# A nanobody on the strands and loops of frataxin

The surface covered by this nanobody was a stretch of β-sheet, with a short helix and neighboring loops, on frataxin from Hexamita inflata. Every structure and every change in binding described here came from computation, with no experimental measurement.

Target sequence: MNSHVCKCEPFTAIADKCLEEVTKYIDKKLPDAETKESHGVFAFKTDAGEFVLNRQVPEKQMWLSSPVSGPSHFDYVQNRFYEKNKKIGLSELLEKEIDQILKQ

Starting nanobody: QVKLEESGGGLVQAGGSLRLSCAASGRTSDIIMMGWFRQTPGKERELVAAIFIDYDAPHYADSVKGRFTISRDNAKSTVYLQMNSLKPEDTAVYYCAAQTEDSDGYYWGPGTQVTVSS

Modelled complex:
Amino acid sequence: MNSHVCKCEPFTAIADKCLEEVTKYIDKKLPDAETKESHGVFAFKTDAGEFVLNRQVPEKQMWLSSPVSGPSHFDYVQNRFYEKNKKIGLSELLEKEIDQILKQ
Amino acid sequence: QVKLEESGGGLVQAGGSLRLSCAASGRTSDIIMMGWFRQTPGKERELVAAIFIDYDAPHYADSVKGRFTISRDNAKSTVYLQMNSLKPEDTAVYYCAAQTEDSDGYYWGPGTQVTVSS
């Protein structure tokens, strides 16, 4: 193959896909939740408080403010967003916390 | 089109406190995040604290949690960094940063020196 080009997506494209996937997940799991979307930010309200997810392009991270676990900063490693200090992926953390909120 | 001006830096003894201020001017209605970064000689500029204007959602570096507090005024054009229990390791140039809704980059202030003596 003569097109030996790195097929790494720009970080903003990866981050925007992440925001879209989270938006779809929340729309499905919490269809009545009040949500806000703006440039690079998705926020949604729950009985536990407001979650805010945003892309931080200069840091190459996704930042989450959770009313359950506080702020988290996720690096993109091995095709997923992962928080090294909490040893958890972004999707994993959200699924766990949303399931916890829904049991209440 | 956003200009940032820091103030409040200076020399302080270990254990002391300082309050930094950053005033934004220009197209401030487009600002979505303001915060503070710091840089010491020989190191990259690092996050200290940031806050999203419409959400009151603060973020902190692990090294400053519990000691530093970021806050903003009601106009959302000025942010403050209350720095308590200062350590010599906090010595750095502190830069105000802002993001706008139409750009992923940061606007930077000129920086203010904070020096913590033992």

Residues are numbered sequentially along each chain, without an antibody numbering scheme. In the starting model, the target's W63 lay against the binder's framework residue L47 and its CDR2 residues A50, F52 and H59. Binder Y55 covered target V41, A43, E50 and V52, while CDR3 met the target from R55 to P58. Replacements always refer to the binder, and each candidate was built from the running best and compared with it.

## CDR1 and CDR3 around target W63 and H39

For the binder carrying M33L and E101I, predicted association with the target was disfavored relative to the starting design. In CDR1, M33 had only grazed target Q56, whereas leucine rested on target W63. In CDR3, isoleucine remained as marginal to target H39 as glutamate had been. The contacts did not explain the decline, and neither replacement was kept.

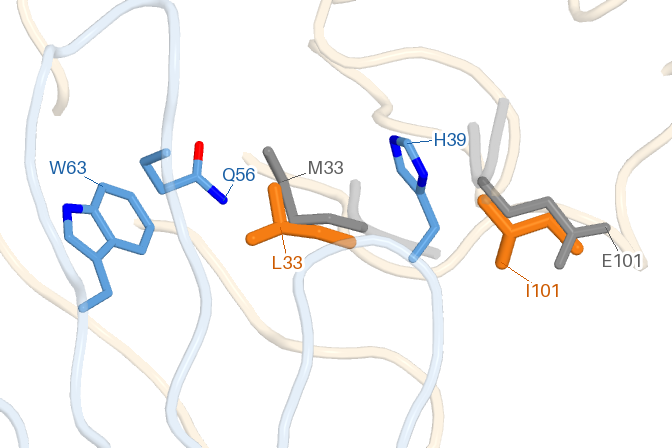
M33L and E101I near target H39, Q56 and W63, with old side chains in gray, new ones in orange and target residues in blue. Each close-up shows one of several predicted models, with close polar atoms joined by dashes; the discussion ignores those that don't recur across predictions.

## CDR2 and CDR3 on the sheet and short helix

With Y55S, D104E and Y106F, the binder was predicted to underperform the running best by a wide margin. No reliable bound arrangement emerged, so only the old contacts could be read. Serine lacked the ring that Y55 had spread over the target's sheet. Glutamate lengthened the side chain that had formed a salt bridge with target R55, and phenylalanine lacked the hydroxyl of Y106, which had hydrogen-bonded to target Q56. Any of these could have mattered.

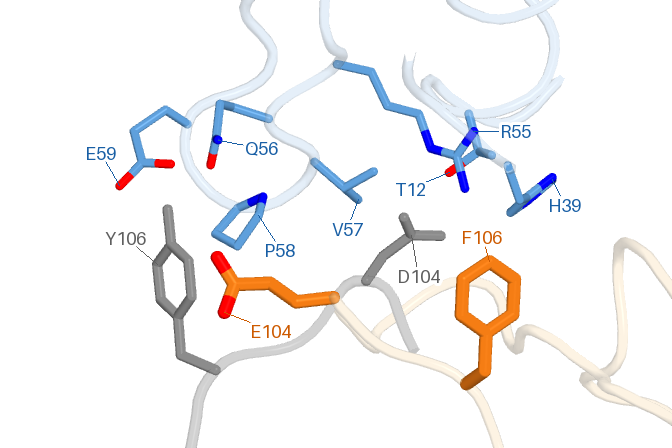
D104E and Y106F beside target R55, Q56, V57, P58 and E59.

## The rim at target K36 and H39

The I32K and D54E variant was set against the running best, and its predicted binding was superior. Neither original residue had held a steady contact. K32 in CDR1 now hydrogen-bonded to the backbone of target H39, and E54 in CDR2 formed a salt bridge with target K36, probably because glutamate reaches one carbon farther than aspartate. These polar links may have outweighed the loss of binder Y55's contact with target V41. Both replacements were carried forward.

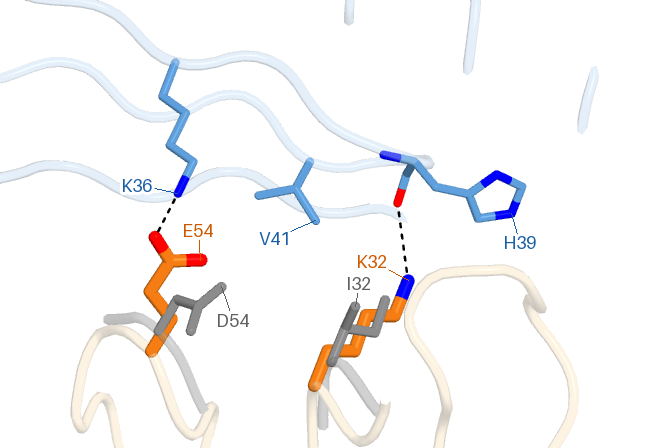
I32K and D54E with target K36, H39 and V41.

## Around target S65 and H39

For the A57V and E101I variant, predicted affinity declined. Valine in CDR2 settled against target S65, which alanine had only brushed, and binder H59 gained a hydrogen bond to the same serine. Position 101 still hardly reached target H39. The added contacts offered no explanation for the loss, and the pair was dropped.

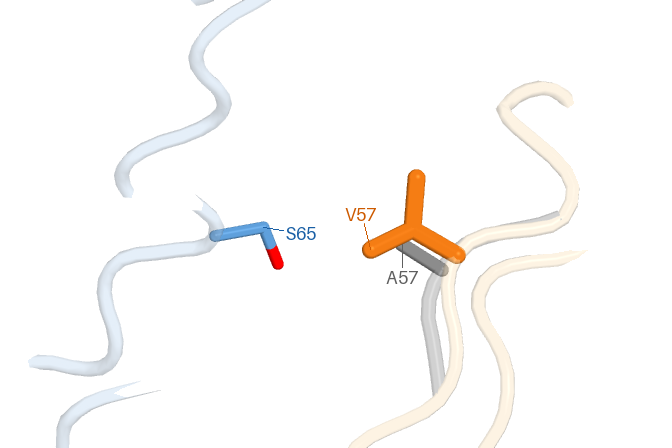
A57V beside target S65.

For the binder carrying D102Y and S103Y in CDR3, modelled association was on par with the running best. Both original residues had skimmed target H39; Y102 now leaned on it, while Y103 found no lasting partner. Binder Y106 gained a hydrogen bond to target E59, but binder K32 lost its bond to the H39 backbone. Gains and losses may have cancelled, and the running best stayed unchanged.

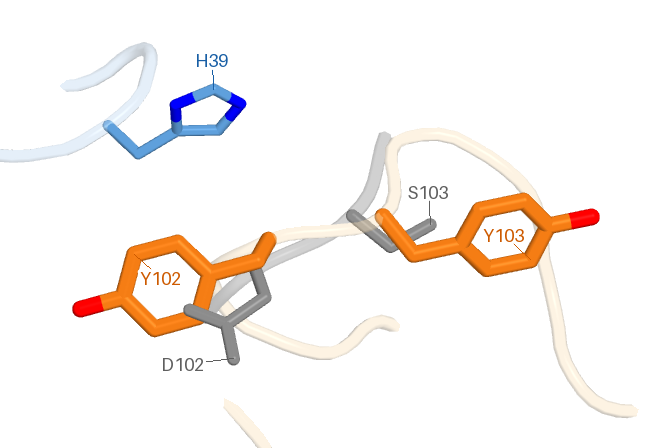
D102Y and S103Y near target H39.

## The three loops across the sheet and rim

With D30S, F52L and E101I, the binder was predicted to outperform the running best. Position 30 in CDR1 made no stable contact either way, and L52 in CDR2 kept phenylalanine's contact with target N54. This time I101 lay against target H39, a ring well suited to meeting a nonpolar side chain. Binder Y55 also recovered target V41, and binder Y106 bonded to target E59. E101I had appeared in two poorer candidates, so its value may have depended on its surroundings. All three replacements were kept, with no way to divide the credit.

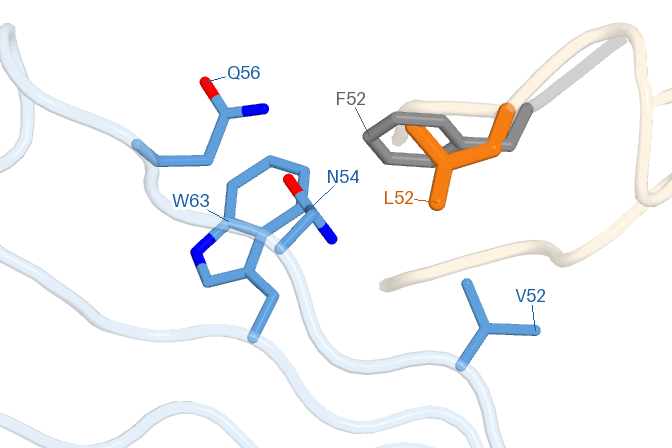
F52L among target V52, N54, Q56 and W63.

The S29D, M33L and A57V variant was compared with this new running best, and its predicted binding was indistinguishable. Position 29 in CDR1 remained without a steady partner, L33 only grazed target Q56 and W63, and valine at 57 again met target S65. Meanwhile, binder Y55 lost target E50, binder H59 lost target L64, and binder Y106 lost its bond to target E59. The candidate seemed to have traded contacts without net benefit and was not kept.

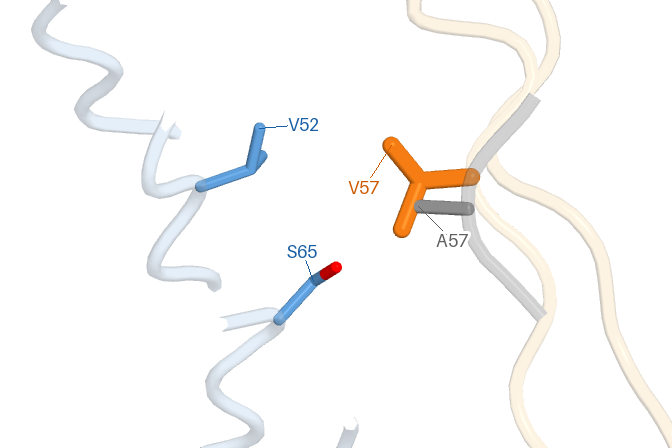
A57V with target V52 and S65.

## The short helix and the contacts flanking it

For the P58T, I101V and D104S variant, computed affinity fell. Binder position 58 in CDR2 stayed at the fringe of target P71, and V101 preserved the contact with target H39. Serine at 104 still touched target V57 but, being uncharged, could not keep the salt bridge with target R55. That loss was a plausible cause, although binder Y55 also slipped off target E50.

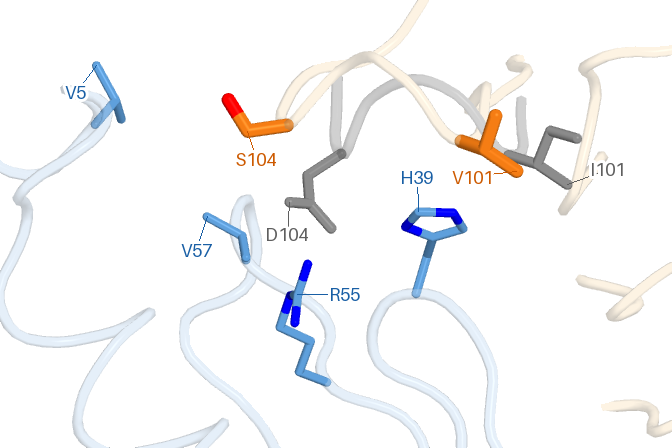
D104S and I101V with target H39, R55 and V57.

For the binder carrying G105D and Y106S in CDR3, association was predicted to be disfavored. Y106 had rested on target P58 and hydrogen-bonded to target Q56 and E59; serine retained only a glancing contact with the proline. D105 lost even glycine's faint touch there. Binder H59 and I101 shed contacts too. Serine's hydroxyl probably sat too close to the backbone to stand in for tyrosine's.

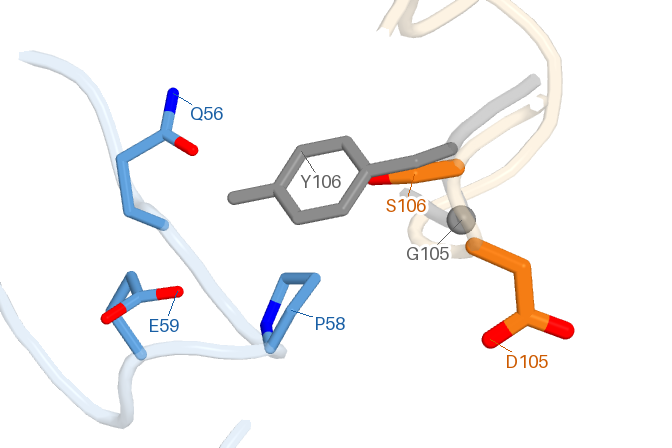
Y106S and G105D near target Q56, P58 and E59.

With A50M and Y106T, the binder was predicted to fall far short of the running best. Methionine in CDR2 touched target W63 as alanine had, while threonine lost both of tyrosine's hydrogen bonds and most of its contact with target P58. Binder M33 gained W63, but binder L52, I101 and D104 lost packing against target N54, H39 and R55, respectively. Extra bulk at 50 may have shifted the binder, compounding the missing tyrosine.

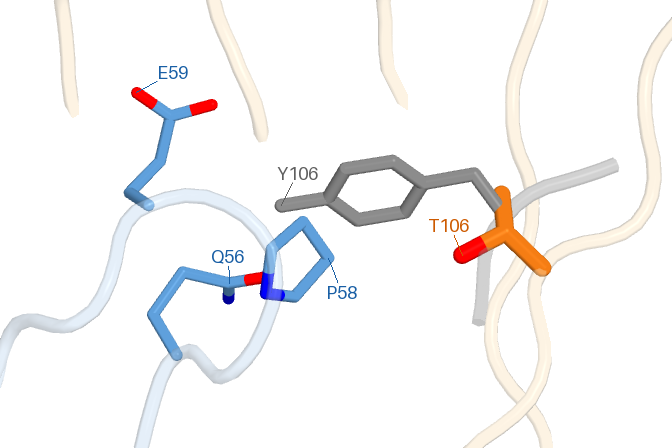
Y106T beside target Q56, P58 and E59.

## Along the sheet from target V52 to H73, and out to the helix

The A57L and I101V variant was set against the running best, and its modelled binding was inferior. Leucine reached target V52 and S65, and V101 made a backbone hydrogen bond to target H39 in place of isoleucine's packing. Binder H59 gained a hydrogen bond to S65 but stopped packing on it and on target L64. Leucine may have disturbed this nearby histidine; no enlargement of A57 had yet accompanied an improvement.

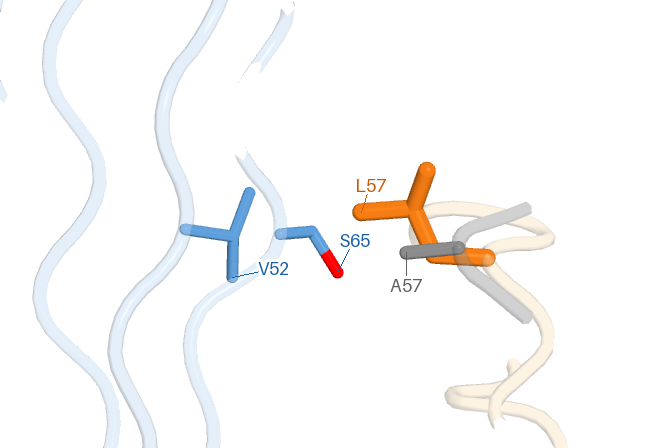
A57L with target V52 and S65.

For the I101H, G105M and Y106N variant, predicted affinity dropped sharply. None of the three new CDR3 side chains held a steady contact, so the packing on target H39 and all of Y106's interactions disappeared. Binder M33 and L47 picked up contacts, but binder F37 left target E59 and binder H59 lost its hydrogen bond to target H73. Loosening CDR3 appeared to have unsettled distant parts of the interface.

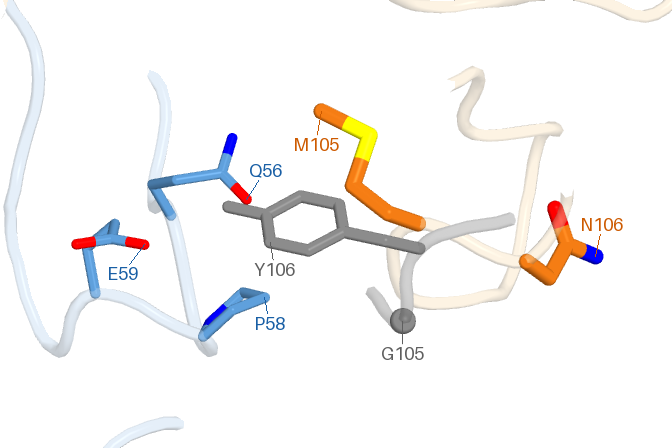
Y106N and G105M near target Q56, P58 and E59.

For the binder carrying Y55W and Y106I, computed association was less favorable than for the running best. Tryptophan covered the same sheet patch as tyrosine and added a hydrogen bond to target E50. Isoleucine kept the contact with target P58, but its nonpolar side chain could not bond to target Q56 or E59. Binder I101 also lost target H39. The damage plausibly came from position 106, leaving tryptophan's own merit unresolved.

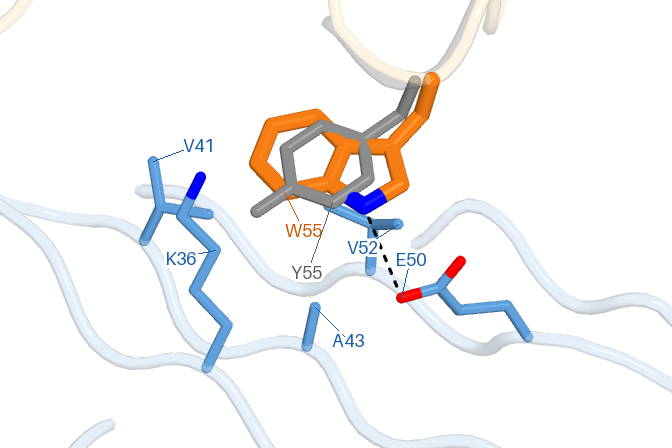
Y55W with target K36, V41, A43, E50 and V52.

## Target W63 and its surroundings

With L52G and H59E in CDR2, the binder was predicted to do much worse than the running best, and no dependable complex was obtained. Glycine removed the side chain that had met target N54. Binder H59 had nestled among target W63, L64, S65, P71 and H73, hydrogen-bonding to the last. A flexible, charged glutamate was probably a poor substitute for a ring in that largely uncharged niche, though the two replacements were not separated.

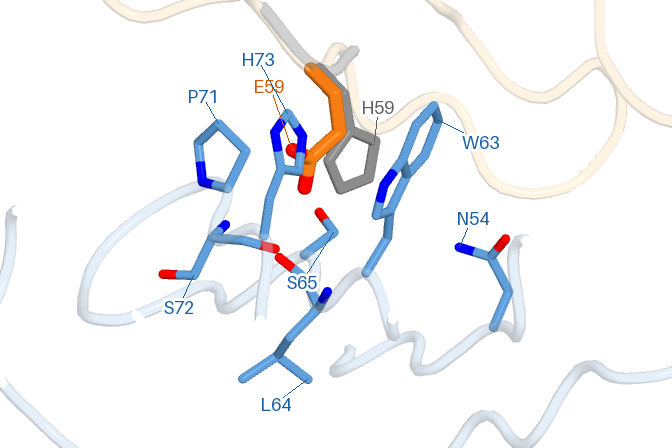
H59E, overlaid on the earlier design's pose, among target W63, L64, S65, P71 and H73.

The M33L and D102Y variant was compared with the running best, and its predicted binding was stronger. L33 lay on target W63 where methionine had only brushed target Q56, a natural pairing of a nonpolar branch with an indole ring. Position 102 had no steady contact before or after, and binder Y106 lost its bond to target E59. Leucine offered the more visible explanation, but its earlier appearances in a poorer and an equal candidate suggested that context mattered. Both replacements were carried forward.

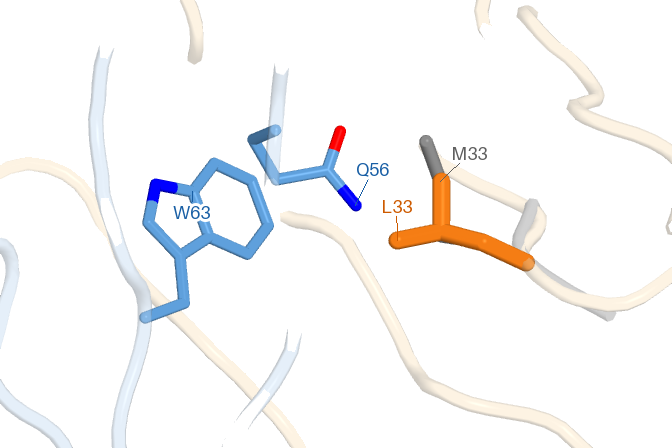
M33L between target Q56 and W63.

For the A50Y, E54W and D104I variant, predicted affinity declined steeply, and the binder could not be placed with confidence. The replacements removed the charges that had paired with target K36 and R55, and put a large ring where alanine had fitted against target W63. Lost salt bridges, crowding or both could have been responsible.

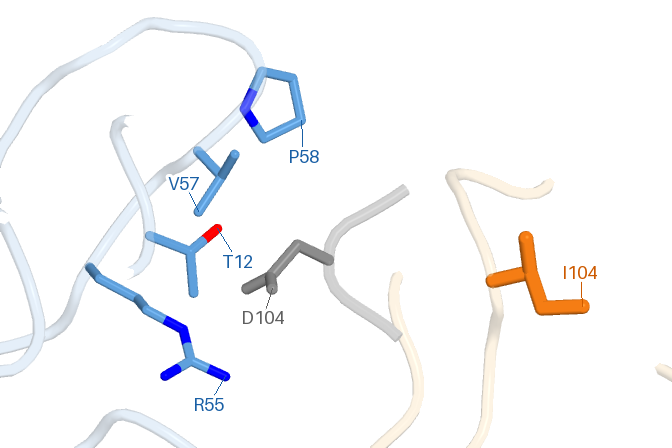
D104I, overlaid on the earlier design's pose, near target R55, V57 and P58.

For the binder carrying L33V, A57L and I101L, modelled association was strongly disfavored. The shorter valine fell away from target W63 and only grazed target Q56, while L101 scarcely reached target H39. L57 again touched target V52 and S65, and binder H59 again exchanged packing on S65 for a hydrogen bond. All three replacements were nonpolar, which suggested that length and branching mattered as well as hydrophobicity.

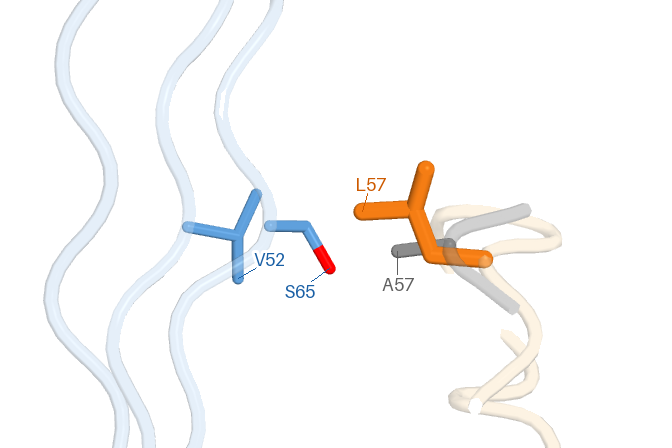
A57L beside target V52 and S65.

With L33Q and D104S, the binder was predicted to underperform the running best substantially. Glutamine gave up target W63 for a hydrogen bond to target Q56. Serine once more kept target V57 while losing the salt bridge with target R55, and binder H59 lost its packing on target S65. The new hydrogen bond apparently could not repay these losses.

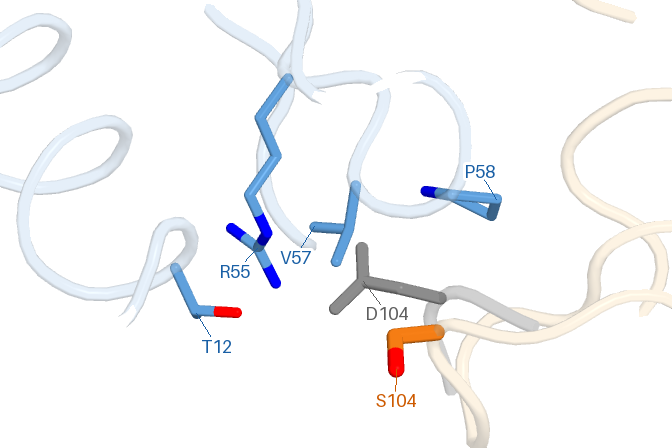
D104S with target R55, V57 and P58.

## The complete interface

The best design overall was the candidate that introduced M33L and D102Y on top of I32K, D54E, D30S, F52L and E101I. Its modelled interface was confident, and it was predicted to bind far better than the starting nanobody.

Final nanobody: QVKLEESGGGLVQAGGSLRLSCAASGRTSSIKLMGWFRQTPGKERELVAAILIEYDAPHYADSVKGRFTISRDNAKSTVYLQMNSLKPEDTAVYYCAAQTIYSDGYYWGPGTQVTVSS

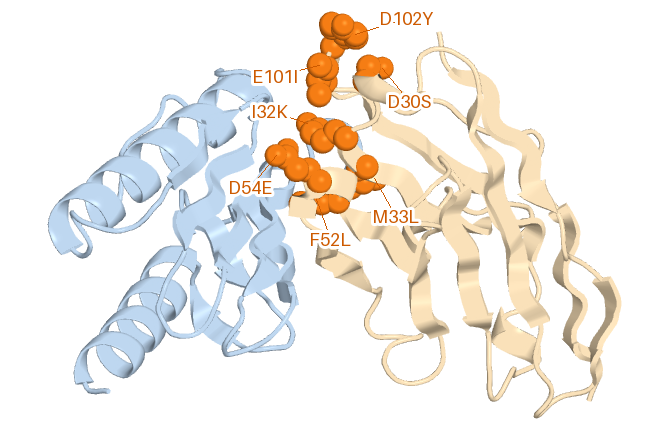
The whole final complex, with the target in pale blue, the binder in pale orange and side chains that differ from the start as orange spheres.

The predictions favored a binder that surrounded target W63 with nonpolar side chains: leucines at 33 and 47 and a small alanine at 50. Nearby, they favored binder H59 against target P71 and H73, binder L52 on target N54, and an aromatic residue at binder position 55 over target V41, A43, E50 and V52. At the edges, the preferred design paired its E54 with target K36 and its D104 with target R55, held target H39 with K32 and I101, and used Y106 both to cover target P58 and to bond with target Q56.

Every candidate that replaced D104 or Y106 had weaker predicted binding, as did those that enlarged A50 or put valine or glutamine at 33. Enlarging A57 added contacts without any predicted gain. Because replacements always came in groups, these preferences remained inferences, but together they argued against giving up the salt bridges, losing the ring and hydroxyl at 106, or adding bulk at 50 and 57.